# Side-chain replacements in a nanobody directed at a DUF86 protein

The target is a DUF86 domain-containing protein from Bacteroidota, possibly a single domain of it. Its site consists of helical surfaces and adjoining loops, and the binder is a 121-residue nanobody.

Target sequence: MKRNLGDRERLLHILEAIENIESFLESIDFDEFIGSKLHRAATERQLEIIGEATAAISDELKAKYAEVEWQPIKRFRNIIVHEYFGISIQILWGVVQKELPILKAQIQQIIKDLN

Starting nanobody: EVQLVESGGGLVQPGGSLRLSCAASGSTAGIDYKAWYRQAPGKGRELVAGITREGYTNYADSVKGRFTISRDNAKNTLYLQMNSLRPEDTAVYYCAFIEGGGWSGEVPIYWGQGTLVTVSS

Computed backbone of the complex, before any changes:
């Protein structure tokens, strides 16, 4: 019984969103990121898409690939960050620089396993 | 636990320069961002300058070209070189060491006690 027909599509949406962020921020350093509402808004929108797609993935697949931080990723779009000026931008940048490469590799492996 | 002690504040004339130092003690292994904040009387605390673990820097628009953040990892010390000081730079300056951001969105912050900078003729 194929209970993950939608899962592959959702994983592809996550991968596409990651690749969009990579494209948007090509050759953009942290200082430029801080100063550009356009790049930040575009990045935030893609992270929202990642969270939405993550929420739609089946619990069965999530249990099989428990090394992926499914719950924090899903909730990230809704996290209110109370901070002194500029800290929310550091969180966004940190996710982009440190977490997205890990997630990309994980998503790519899951997609490969579903073939 | 990280403890931070600022130094280098004082009274300076407009157009003058000061160099602030922030000495850290304790483990800084989890720190991804180091920054200077300031708080003028009756105002909120605002970011002045920051530097990431990777060495990327950022500055508030009001200080770009005048202030330079730097660090000495061997001495576990953060610096702020402040040039061309203006009366509006008058504030208590705080050093902050900030643990890494991740999917959780929580960001623990360690603060120093602050050092007063007064720019006045």

Numbering is sequential along each chain and follows no antibody scheme. All structures and effects are computed, and none is confirmed by experiment.

Initially, the nanobody's CDR3 rests W103 among target residues including P72, F76 and V95, while CDR1 and CDR2 cover target F30. Each variant is compared with the baseline, the best design up to that point, and replacements always refer to the nanobody.

## 1. Y33R/I98L

Y33 in CDR1 lies against target F30 and Q90, and I98 in CDR3 against target I87. The variant's predicted affinity decreases. No reliable pose emerges, so any cost of placing a charge near this largely nonpolar surface remains conjecture.

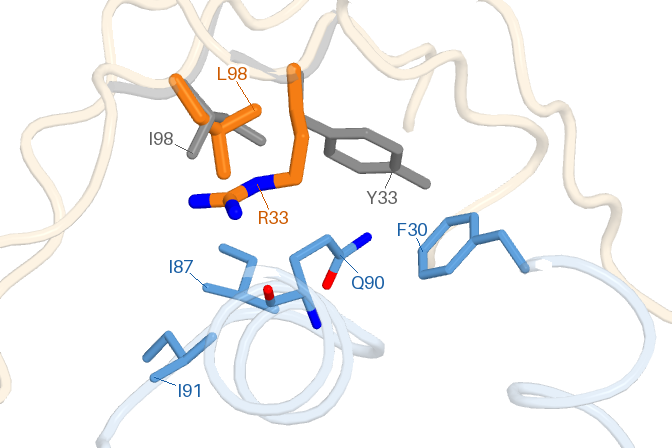
Y33R/I98L overlaid on the earlier pose, with old side chains gray, new ones orange, and target F30, I87, Q90 and I91 blue. Here and below, any dashes link polar atoms that lie close in one sampled model; the text counts only contacts that most of the models share.

## 2. T52L/G105F

T52 in CDR2 contacts target F30, while G105 in CDR3 grazes target I79 and I91. The model marks this variant as probably a far better binder, and it becomes the baseline. L52 retains F30, F105 meets target F76, S88 and I91, and binder E54 gains a salt bridge to target K98. Greater hydrophobic burial, at either position or both, is the likely reason.

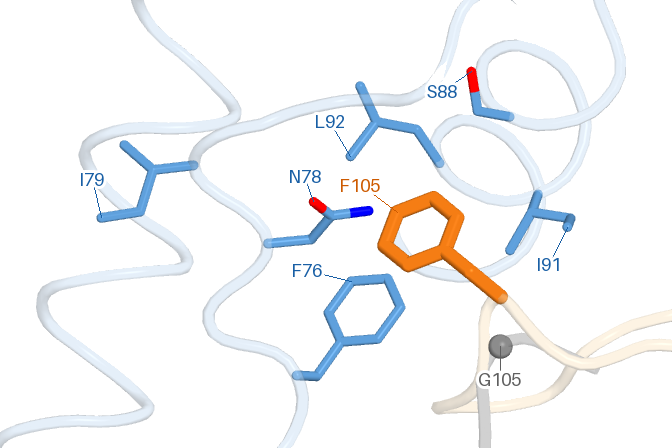
G105F near target F76, I79, S88 and I91.

## 3. Y33V/T57I

Y33 now rests on target Q90, and T57 in CDR2 only brushes target D31. If we introduce Y33V/T57I, we expect much looser binding. The model cannot place the variant reliably. Both variants lacking Y33 share this problem, which suggests that the tyrosine helps seat the nanobody.

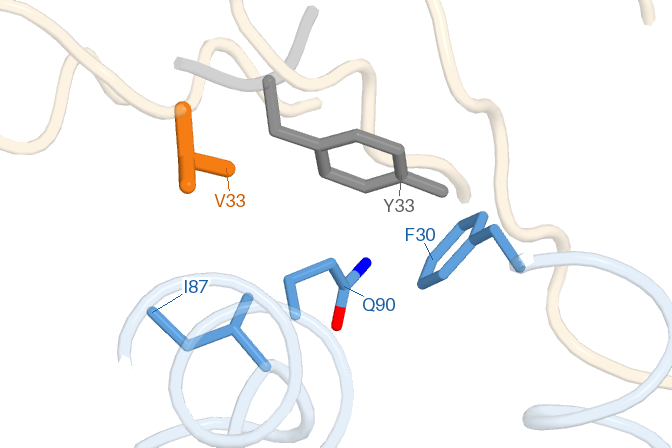
Y33V near target F30, I87 and Q90.

## 4. T57V/E99R

T57 has marginal contact with target D31, as does binder E99, in CDR3, with target Q90. When these replacements enter the baseline, modelled binding declines. V57 stays peripheral and R99 finds no stable partner. Binder F105 loses target F76 and S88, hinting that CDR3 shifts unfavourably.

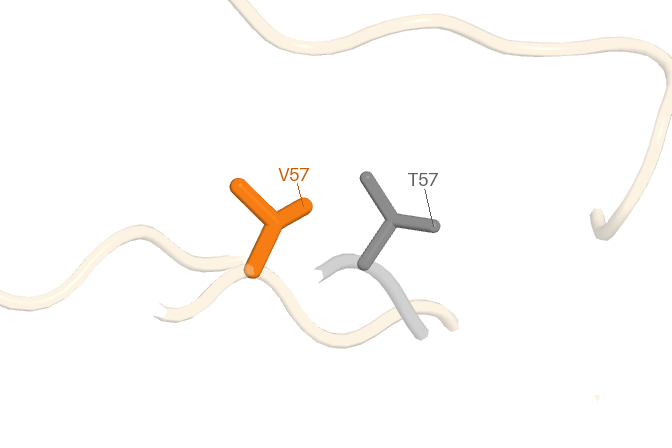
T57V, with no target residue close enough to be drawn.

## 5. G100L/S104T

In CDR3, G100 has no persistent contact and S104 skims target F76 and I91. With both replacements applied, predicted binding goes up, and the variant becomes the baseline. Binder L100 lies against target Q90 and I91, its backbone hydrogen-bonding to target K98, while T104 remains marginal. Binder Y33 gains a hydrogen bond to target Q90, though the E54 salt bridge lapses. The leucine plausibly fills vacant space, but its effect is not isolated.

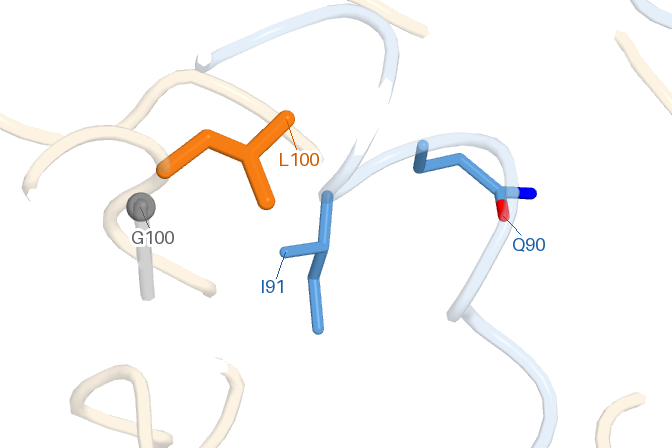
G100L beside target Q90 and I91.

## 6. F105V/P108L

F105 now spans target F76, I79, I80, Y84, S88 and I91, whereas P108, also in CDR3, has no lasting partner. Under this variant, the interaction is predicted to be favoured, and both replacements are carried forward. V105 keeps F76, I79 and I91, and L108 makes no stable contact. Binder L52 reaches target Q90 and the E54 salt bridge returns, although backbone hydrogen bonds from binder positions 100 and 102 disappear. A compact side chain may let the loops settle better, or losing the proline may relax CDR3.

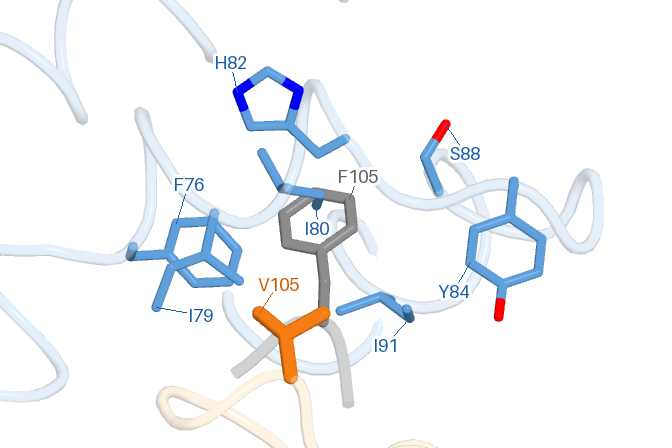
F105V among target F76, I79, I80, Y84 and I91.

## 7. Y56V/G102Y

Y56 in CDR2 covers target D29 and F30, and G102 in CDR3 lightly touches target F76, I91, V95 and E99. The variant's computed affinity decreases. V56 keeps only F30, and Y102 meets target G94, K98 and E99. Binder D32 loses its salt bridge to K98, and binder N58 its hydrogen bond to target Q90. Bulk at 102 may displace the neighbouring loops.

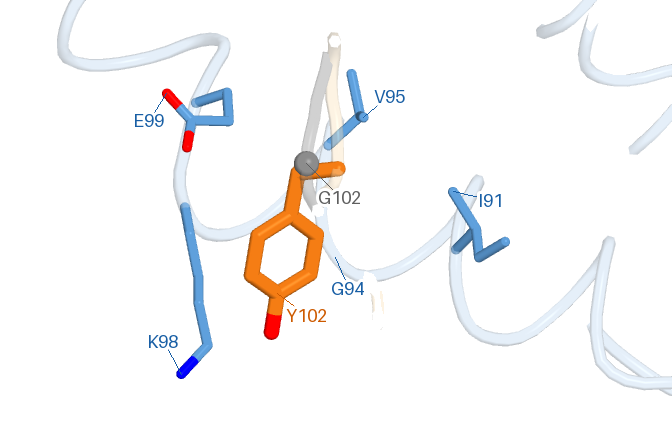
G102Y beside target G94, K98 and E99.

## 8. D32W/I109F

D32 in CDR1 pairs with target K98, and I109 in CDR3 contacts target F85. This variant is predicted to be a far worse binder. W32 lies against target Q90, I91 and G94, and F109 adds target I87. However, the salt bridges from both D32 and E54 vanish, and the added aromatic packing apparently cannot compensate.

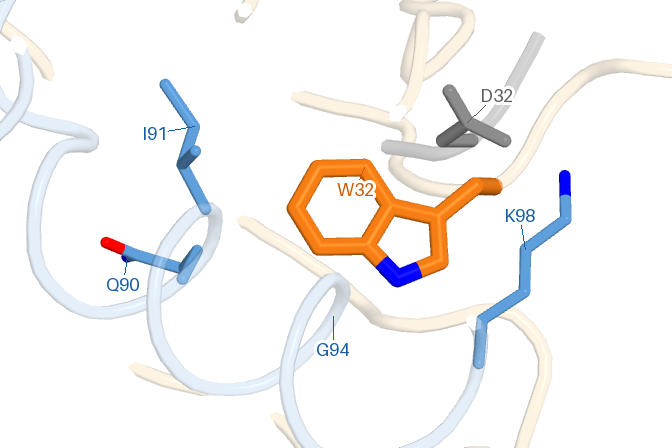
D32W near target Q90, I91, G94 and K98.

## 9. L52T/Y56R

Both original side chains contact target F30, with L52 extending to target Q90 and Y56 to target D29. If we introduce L52T/Y56R, the model shows much looser binding. T52 loses Q90, and R56 keeps both neighbours but forms no salt bridge with D29. More polar side chains probably shield the F30 ring less effectively.

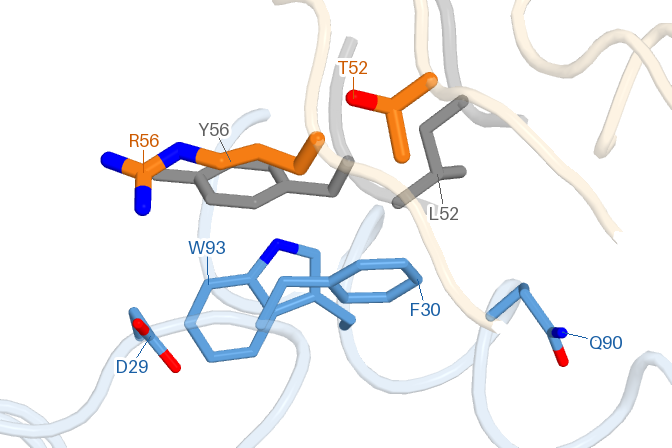
L52T/Y56R around target D29, F30, Q90 and W93.

## 10. Y56R/G102T

Y56 rests on target D29 and F30, while G102 sits loosely by target V95, E99 and their neighbours. When these replacements enter the baseline, predicted binding declines sharply. R56 retains only F30, T102 contacts target E99, and the E54 salt bridge is lost. Y56R is common to this variant and the previous one, making it a suspect, although β-branching at 102 could also strain the loop.

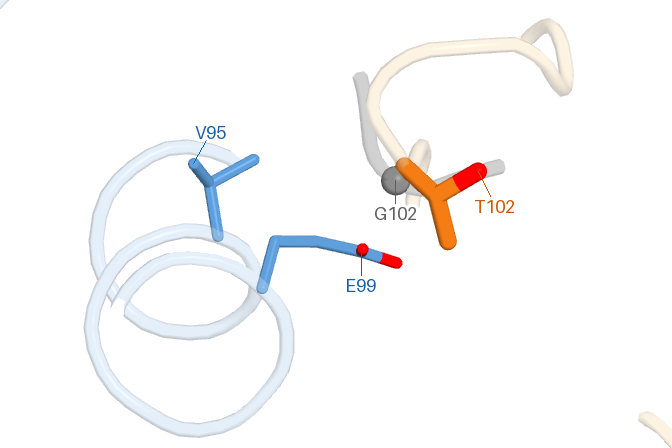
G102T beside target V95 and E99.

## 11. E54D/G102L

E54 in CDR2 forms a salt bridge with target K98, and G102 makes only glancing contacts. With both replacements applied, binding is expected to go down steeply. D54 merely brushes target W93, apparently too short to reach the lysine. L102 meets target G94, K98 and E99, but no variant with a side chain here is favoured, suggesting that the loop needs glycine's small size or flexibility.

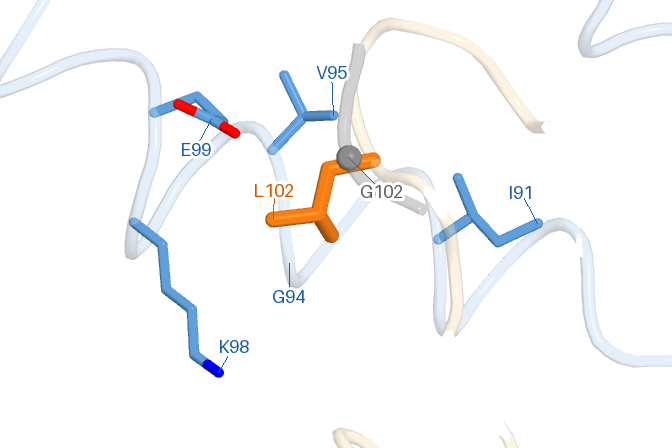
G102L beside target G94, K98 and E99.

## 12. A29S/N58L

A29 in CDR1 has no stable contact, whereas N58 in CDR2 touches target F30 and I34 and hydrogen-bonds to target Q90. Under this variant, the modelled interaction is strongly disfavoured. S29 remains unengaged. L58 contacts F30 and Q90, but loses I34 and cannot supply the side-chain hydrogen bond, which probably explains the decline.

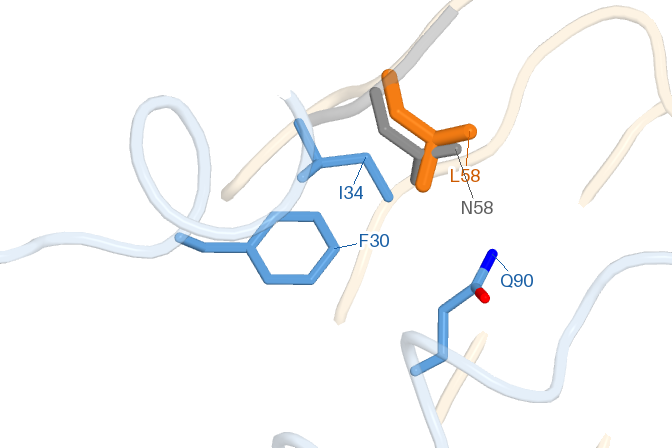
N58L among target F30, I34 and Q90.

## 13. L52T/L100G

Binder L52 contacts target F30 and Q90, and binder L100 contacts target Q90 and I91. With both returned to their starting identities, predicted affinity decreases greatly. T52 keeps only F30, and G100 has no persistent partner. The leucines appear to matter jointly by enclosing Q90, though their shares cannot be separated.

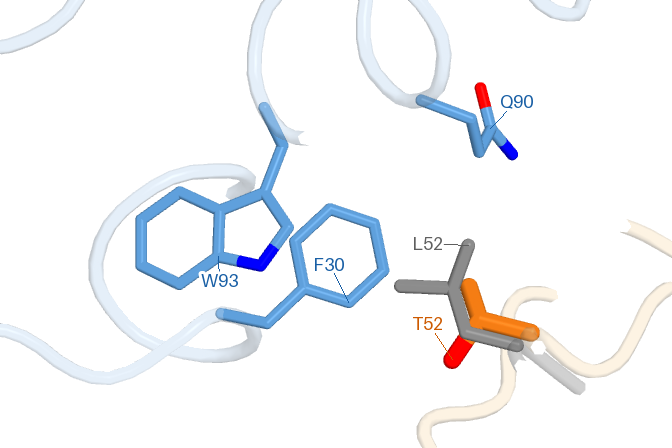
L52T near target F30, Q90 and W93.

## 14. Y56S/W103M

Y56 covers target D29 and F30, while W103 in CDR3 occupies a pocket formed by target L47, P72, I73, F76, V95, E99, L100 and L103. The model marks the variant as probably a far worse binder. S56 loses D29, and M103 reaches only P72 and F76. A slender methionine likely leaves much of the pocket empty, and the serine may add to the loss.

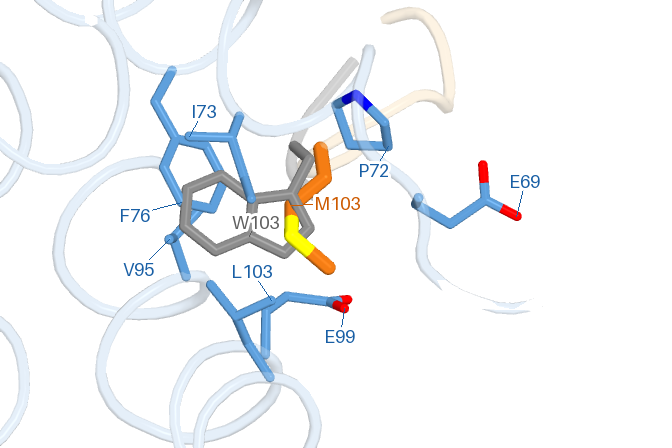
W103M among target P72, I73, F76, V95 and L103.

## 15. V105Y/I109L

V105 contacts target F76, I79 and I91, and I109 contacts target F85. If we introduce V105Y/I109L, we expect looser binding. Y105 trades F76 for target I80 and Y84 and hydrogen-bonds to the backbone of target H82, while L109 adds Y84. Binder L52 and N58 lose their hold on target Q90, so the larger ring may shift the nanobody at CDR2's expense.

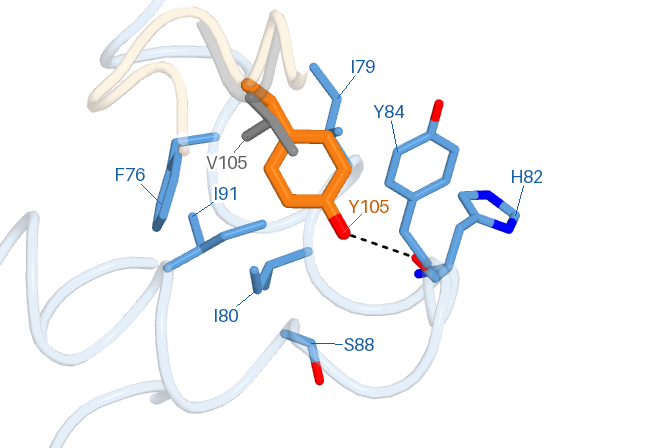
V105Y near target I79, I80, H82, Y84 and I91.

## 16. T57S/V107D

T57 grazes target F30 and D31, and V107 in CDR3 rests on target I87. When these replacements enter the baseline, computed binding declines sharply. S57 remains marginal, and D107 only skims target Y84, I87 and I91. Desolvating a carboxylate beside these hydrophobic residues is the likely cost.

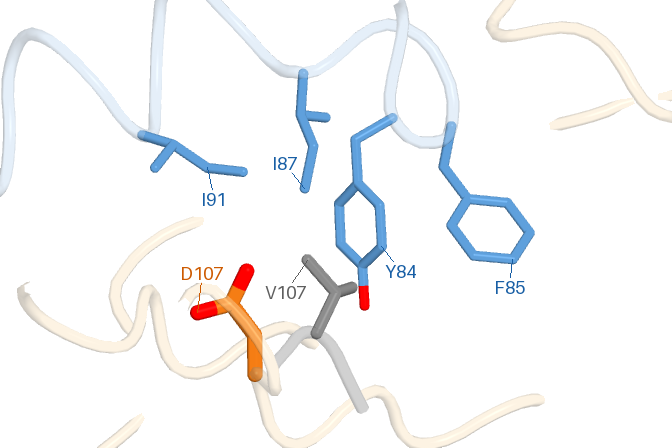
V107D near target Y84, F85, I87 and I91.

## The resulting design and what the target favours

The best design is variant 6, which carries T52L/G100L/S104T/G105V/P108L relative to the start. It has a confidently modelled interface and is predicted to bind far better than the starting nanobody.

Final nanobody: EVQLVESGGGLVQPGGSLRLSCAASGSTAGIDYKAWYRQAPGKGRELVAGILREGYTNYADSVKGRFTISRDNAKNTLYLQMNSLRPEDTAVYYCAFIELGGWTVEVLIYWGQGTLVTVSS

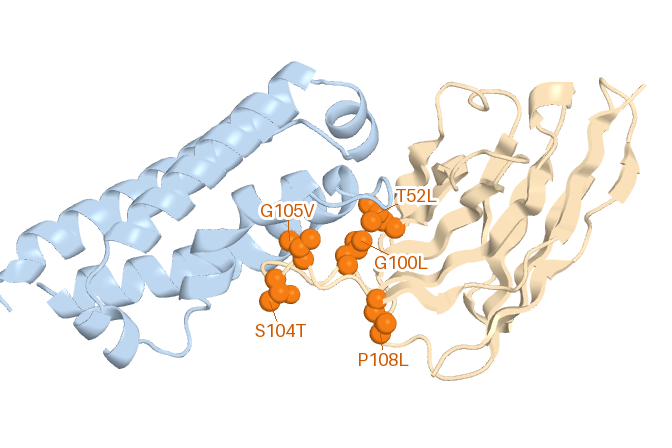
The final complex, with the target pale blue, the nanobody pale orange, and side chains that differ from the start as orange spheres.

Because replacements come in pairs, preferences at individual positions are inferences. The predictions favour a large aromatic, W103, in the pocket around target P72, F76 and V95, with glycine at 102 and a compact hydrophobe at 105. They also favour nonpolar residues such as binder I98, V107 and I109 along target F85 and I87.

Around target F30 and Q90, the preferred arrangement combines binder L52, Y56 and L100 with hydrogen bonds from Y33 and N58. Target K98 is best met by the acidic D32 and E54, with the glutamate kept at full length.

The predictions disfavour charge at binder positions 56 and 107, a smaller residue at 103, and any side chain tried at 102. They also caution against added bulk that gains local contacts while giving up the salt bridges to target K98 or the hydrogen bonds to target Q90.